# Edits to a minibinder against an (S)-ureidoglycine aminohydrolase cupin domain-containing protein

The target is an (S)-ureidoglycine aminohydrolase cupin domain-containing protein from Microbacteriaceae.

Target sequence: MTAVEGLDPVVALAVDVPLDAVQVDDVLDGEPATGTVVLGEFDGREYGVWEITPGAMSDVENDEFFVVVAGAGSVEFLDDEVVVHLVPGSVMTLSAGARTIWTVTQTLRKVWMAT

Starting binder sequence: GLEEVFELLRSLRGASSEELERWARRFLDEFPDYGRELIRLLKEMAEVLARNPGNEEYPELRRVARRLMYFLNEVMRERNGESPEERRRRRRHR

In silico complex, binder last:
């Protein structure tokens, strides 16, 4: 036996994340591209990897917990009037409906879980 | 032109999200067909500001530009029938 179900870790930085250009109406600077890979579920909650390349884009968030594993940028929460700067190791949550601007200076990757 | 957009951004420094949204609505009420042109000019101005890195005011003005573009886009989407909730559903798994 070489593996036990659920005991084979995924290396987040090694995941191939196919990227698509951000829809033009959501682009605020540059030519950012994003992608998502769902890796599995825990207790009915999906988790995976998300990646964005340099640029700025607008978004409306879903309930989520995430850890940044690579890159650099910021997310601005327009209703809260807060800008959060992100580095590898940053951990935080997103609330459904939050109106945000992601501004990315180095391709950013996060591990996320729907909550 | 760009000089007018530059002065607009300076006039909106420190504006709250509520104030920027209100400004965007008033602009689009007065000029309903010019939203995309203003966004184009804002993007062009942001590029000009990025190419002059020695001025400490310019990062702030670039942020104002991104925030104003956000609200212009959101008001235009709203008037075309797309809600933020519908946009959020399309972007599940982020």
């Amino acid at each position: 036996m070489t593996a036990v179900e659920g005991l084979d870790p995924v290396v987040a930085l090694a995941v191939d994340v196919p990227l698509d250009a951000v829809q033009v109406d959501d682009v605020l600077d540059g030519e950012p591209a994003t992608g998502t890979v769902v890796l599995g579920e825990f207790d009915g909650r999906e988790y995976g990897v998300w990646e964005i390349t340099p640029g700025a884009m607008s978004d409306v968030e879903n309930d989520e917990f995430f850890v940044v594993v690579a890159g650099a940028g910021s997310v601005e929460f327009l209703d809260d009037e807060v800008v959060v700067h992100l580095v590898p190791g940053s951990v935080m949550t997103l609330s459904a409906g939050a109106r945000t601007i992601w501004t990315v200076t180095q391709t950013l990757r996060k591990v996320w879980m729907a909550t | 032109g760009l000089e007018e957009v530059f002065e607009l951004l300076r006039s909106l420094r420190g504006a709250s999200s509520e104030e920027l949204e209100r400004w965007a609505r008033r602009f689009l009420d007065e000029f309903p067909d010019y939203g995309r042109e203003l966004i184009r000019l804002l993007k062009e101005m942001a590029e000009v500001l990025a190419r002059n890195p020695g001025n400490e005011e310019y990062p702030e003005l670039r942020r104002v530009a991104r925030r104003l573009m956000y609200f212009l886009n959101e008001v235009m989407r709203e008037r075309n029938g797309e809600s933020p909730e519908e946009r959020r559903r399309r972007r599940r798994h982020r």

All structures and effects on binding are computed, and none has been tested experimentally.

## M69A and E74Q

Changing M to A at position 69 and E to Q at position 74, in binder helix 4, is predicted to weaken binding greatly. Q74 gains a hydrogen bond to target R99, but alanine hardly reaches target L28, against which M69 rests. Losing that hydrophobic contact is the likelier cause, and neither edit is kept.

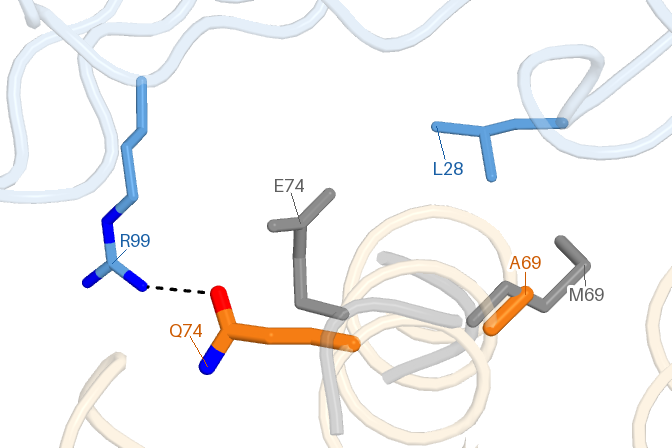
M69A and E74Q near L28 and R99, with old side chains gray, new ones orange and target residues blue. Here and below, any dashes link polar atoms that lie close in one sampled model; a bond that most other predictions lack is treated as absent in the text.

## R36A, K43L and R91F

With R to A at position 36 and K to L at position 43 (helix 3), plus R to F at position 91 (helix 5), computed binding is essentially unchanged. Salt bridges to target D25, D26 and D59 disappear, while L43 trades a hydrogen bond to the target V27 backbone for packing against L28. These polar contacts appear dispensable or compensated. The starting design stays.

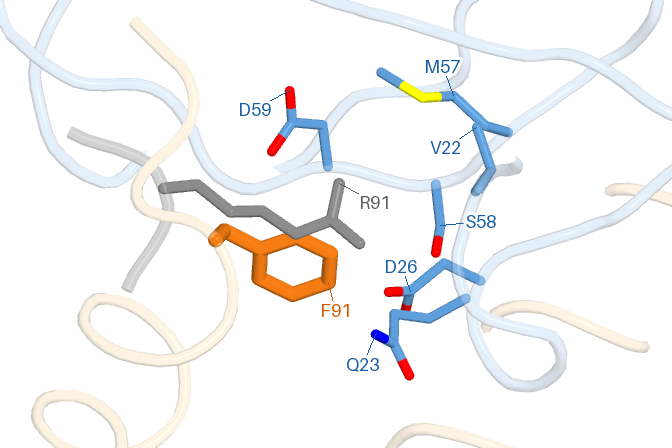
R91F near target D26, S58 and D59.

## R63I and Y70H

R to I at position 63 and Y to H at position 70, in helix 4, are predicted to destabilize the complex severely. I63 cannot form the salt bridge to target E76. The smaller, more polar H70 still touches target S58 and L78 but loses R99 and I101. Either loss could be responsible, and both edits are dropped.

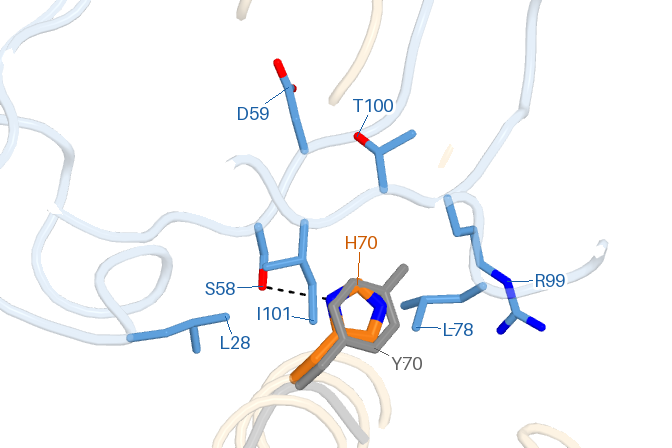
Y70H among target S58, L78, R99 and I101.

## E21D and R66K

Computed binding goes down with E to D at position 21 (helix 2) and R to K at position 66 (helix 4). Lysine preserves the contacts with target L28 and T103, whereas the shorter D21 loses the salt bridge to target R99, suggesting that reach matters there. The mutant is discarded.

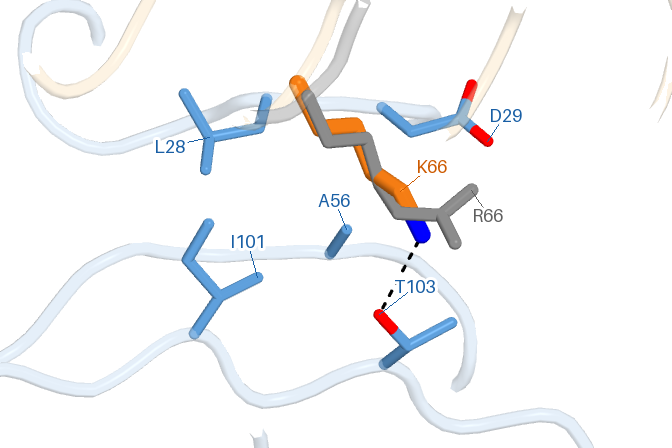
R66K near target L28 and T103.

## R77Y and R88S

This mutant, R to Y at position 77 (helix 4) with R to S at position 88 (helix 5), is predicted to weaken binding. Y77 keeps the hydrogen bond to the target D25 backbone but lacks the charge to pair with D26. S88 gives up target V60, E61 and N62. The effects cannot be separated, and neither edit is retained.

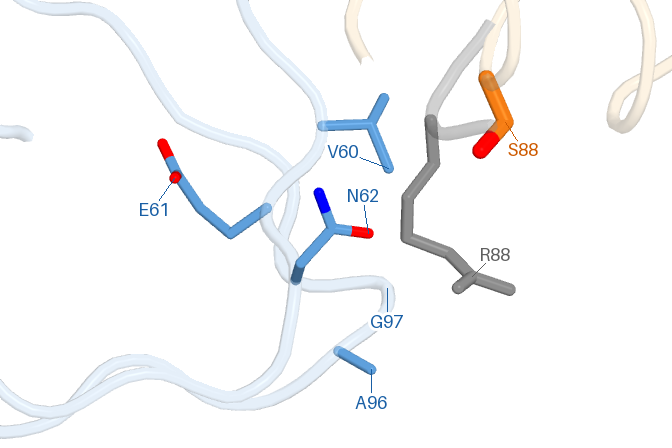
R88S near target V60, E61 and N62.

## S17Y, K43L and R91F

Combining S to Y at position 17 (helix 2), K to L at position 43 and R to F at position 91 sends computed binding sharply down. The mutant cannot be placed reliably on the target and is dropped. Since the latter two edits are tolerated alongside R36A, suspicion falls on tyrosine, perhaps too bulky where serine hydrogen-bonds to target E81 and the L78 backbone.

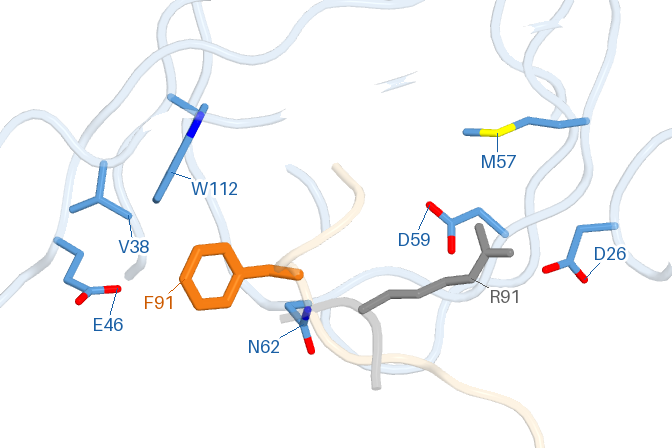
R91F with target D26, D59 and N62.

## R87E and R92A

In helix 5, R to E at position 87 and R to A at position 92 are predicted to strengthen binding. R87's contacts with target D26, S58 and D59 vanish, as does R92's slight touch on target N62. Meanwhile, binder Y70 gains a hydrogen bond to the target D59 backbone, and binder R90 and R91 settle against target D26 and V60, respectively. The losses do not explain the gain, though the helix may sit more favorably. This becomes the best design so far.

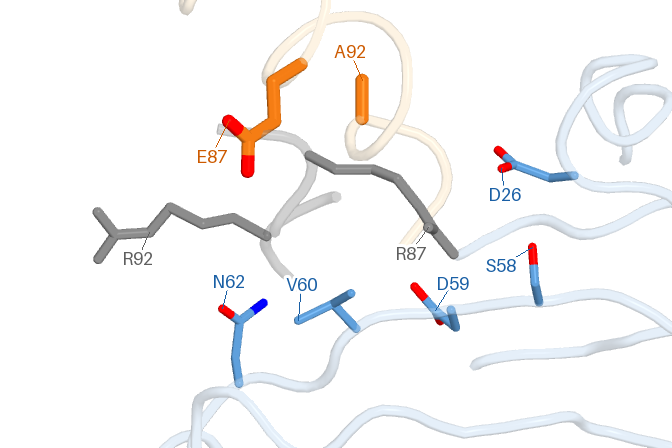
R87E and R92A near target D26, S58, D59 and N62.

## S17G and R63H

Substituting S to G at position 17 and R to H at position 63 is predicted to weaken binding greatly. G17 loses the hydrogen bonds to target L78 and E81, and the shorter, mostly neutral H63 loses the salt bridge to target E76. Both edits plausibly loosen the hold on this acidic patch, and neither is kept.

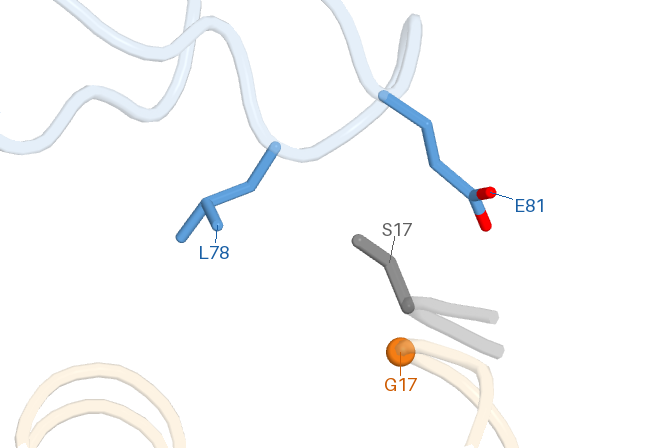
S17G beside target L78 and E81.

## S16N and E18R

Computed binding holds steady with S to N at position 16, in a loop, and E to R at position 18, in helix 2. Both positions only graze target E81 before and after, which may explain why reversing a charge matters little. The edits are not carried forward.

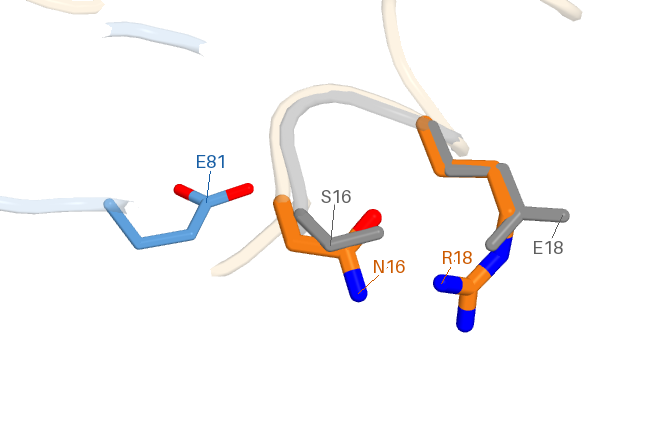
S16N and E18R near target E81.

## R36A, Y70V and E74R

Together, R to A at position 36, Y to V at position 70 and E to R at position 74 are predicted to destabilize the complex severely. A36 loses the salt bridge to target D25. V70 touches hydrophobic target L28, L78 and I101 but no longer reaches S58, D59 or R99. R74 replaces a salt bridge to target R99 with likely repulsion. All three edits are dropped.

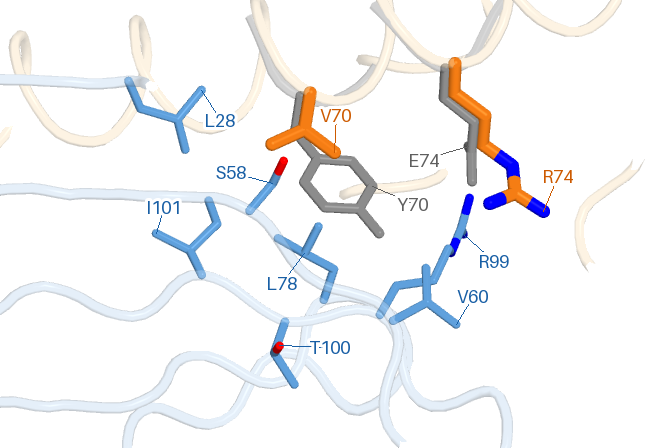
Y70V and E74R near target L78, R99 and I101.

## S17M and Y70E

With S to M at position 17 and Y to E at position 70, computed binding goes down steeply. No dependable bound arrangement emerges, so explanations are tentative: methionine may crowd serine's site, and glutamate would bring charge beside hydrophobic target L78 and I101. The mutant is discarded.

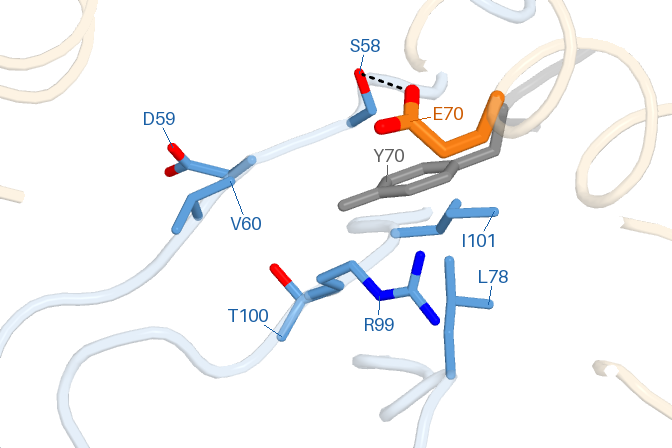
Y70E with target L78, R99 and I101.

## K43H, R66M and Y70F

K to H at position 43, R to M at position 66 and Y to F at position 70 leave computed binding about level. H43 hydrogen-bonds to the target backbone at V27 and L28, and M66 lies against target L28 and I101. F70 loses the hydrogen bond to target D59 but preserves tyrosine's packing, suggesting that the ring matters more than the hydroxyl. The best design so far stands.

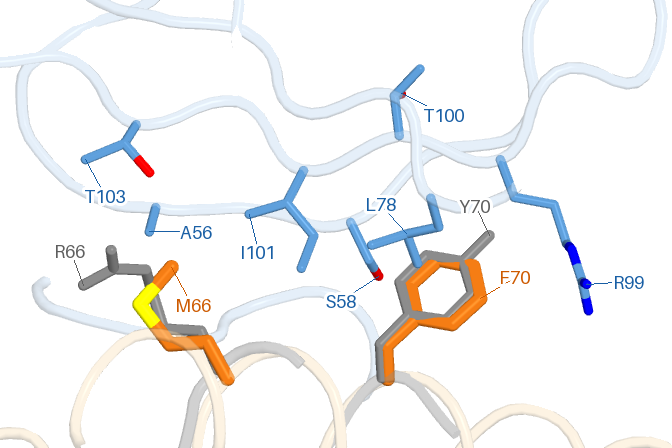
Y70F and R66M near target S58, L78 and I101.

## R63K, F71I and R91F

The mutant with R to K at position 63, F to I at position 71 (helix 4) and R to F at position 91 is predicted to weaken binding greatly. Despite its charge, K63 loses the salt bridge to target E76, and I71 only brushes target L78, against which phenylalanine rests. Added packing of F91 against target D59 apparently cannot compensate. None is kept.

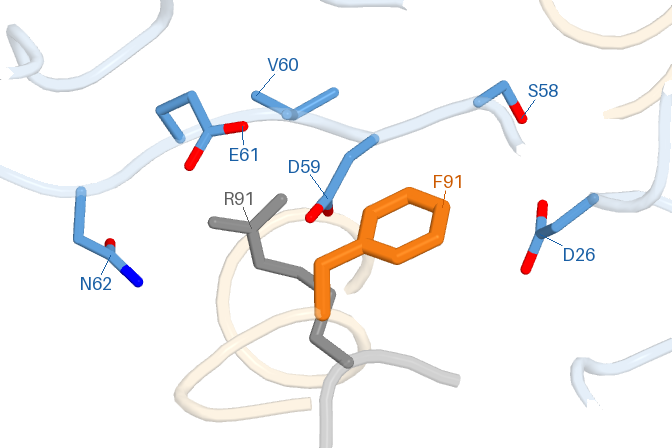
R91F near target D59 and V60.

## R66L and V75A

Computed binding goes up with R to L at position 66 and V to A at position 75, both in helix 4. Like arginine, leucine contacts target L28, and it may suit that nonpolar neighbor better. Position 75 has no stable target contact either way, so the contacts leave the cause unsettled. Both edits join the best design so far.

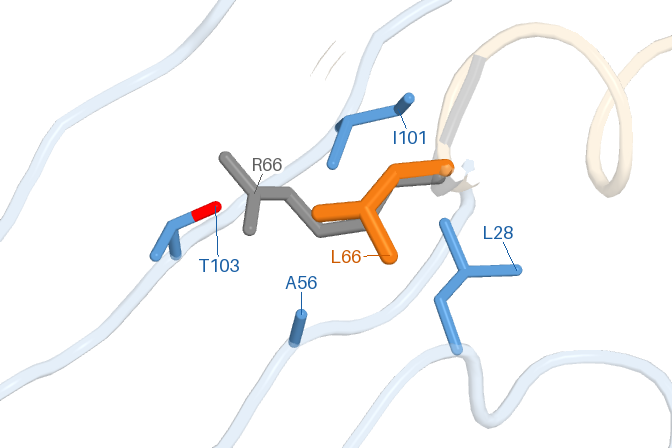
R66L near target L28 and I101.

## A46I, Y70W and E74Q

A to I at position 46 (helix 3), Y to W at position 70 and E to Q at position 74 are predicted to stabilize the complex. I46 newly reaches target D29. W70 keeps tyrosine's packing partners, adds target V60, and hydrogen-bonds to the target backbone at T100 instead of D59. Q74 holds target R99 through a hydrogen bond instead of a salt bridge. Broader packing may explain the gain, though no edit is isolated. All three are carried forward.

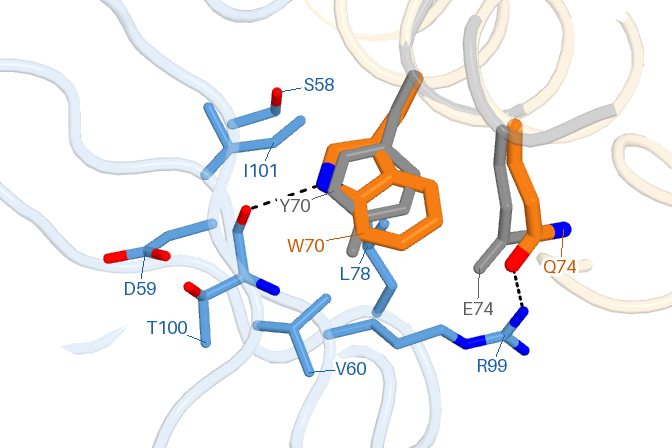
Y70W and E74Q near target V60, R99 and T100.

## R62E and F71W

In helix 4, R to E at position 62 and F to W at position 71 are predicted to weaken binding. The charge reversal removes the salt bridge to target D29. W71 touches target R99 as well as L78, but binder S17 and E21 lose their polar contacts with these residues, possibly through crowding. Neither edit is retained.

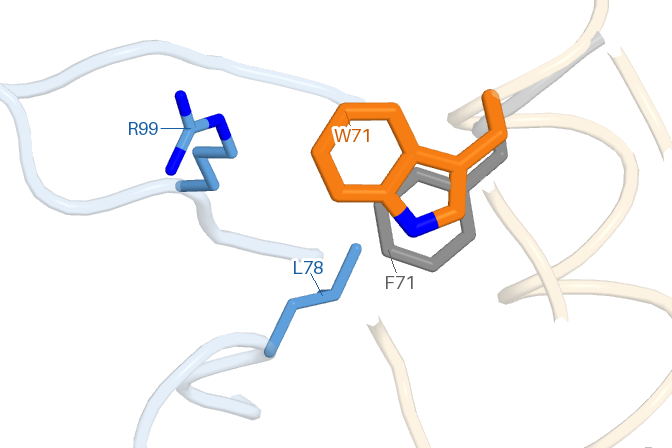
F71W beside target L78 and R99.

## E21T and R67Q

Computed binding goes down with E to T at position 21 and R to Q at position 67 (helix 4). T21 loses the salt bridge to target R99. Q67 hydrogen-bonds to target E76 but gives up arginine's salt bridges to E76 and E81. Neutral side chains seem poor substitutes here, and the mutant is dropped.

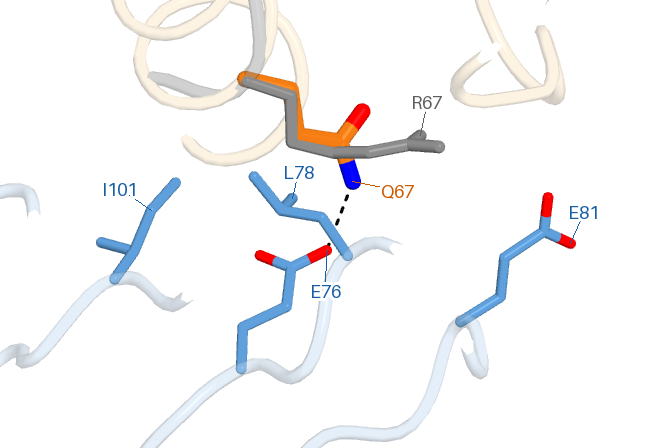
R67Q near target E76, L78 and E81.

## The final design and what the predictions favor

The best design overall carries A46I, R66L, Y70W, E74Q, V75A, R87E and R92A. It is predicted to bind far more strongly than the start, with a confidently modeled interface.

Final binder sequence: GLEEVFELLRSLRGASSEELERWARRFLDEFPDYGRELIRLLKEMIEVLARNPGNEEYPELRRVALRLMWFLNQAMRERNGESPEEERRRRAHR

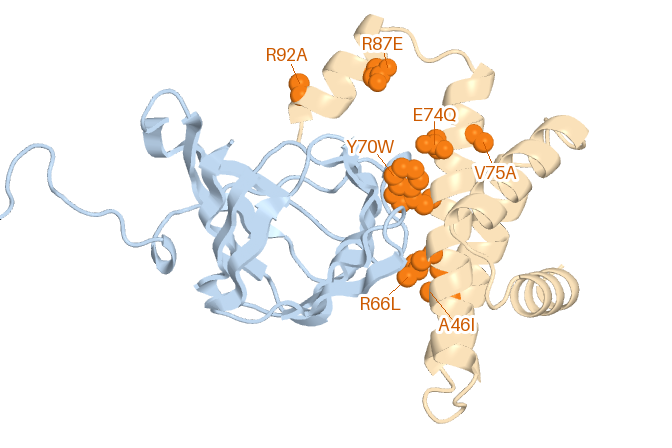
The final complex, with the target pale blue, the binder pale orange and changed side chains as orange spheres.

The predictions favor a hydrophobic center on binder helix 4. It has a large aromatic residue at position 70 against target S58, L78, R99 and I101, phenylalanine at 71 against target L78, and leucine at 66 and methionine at 69 against target L28.

Around this center, they favor complementary charges: binder R62 for target D29, R63 for E76, R67 for E76 and E81, R77 for D26, and E21 for R99. Binder position 17 appears to need a small hydrogen-bonding residue such as serine. The binder's C-terminal end seems more adaptable, with R94 pairing with target D26 and D59 in the final model.

Although the evidence comes from combined edits, the predictions argue against smaller or charged residues at binder position 70, glycine or bulky residues at 17, shortening or neutralizing 21, 63 and 67, and placing like charges opposite target D29 or R99.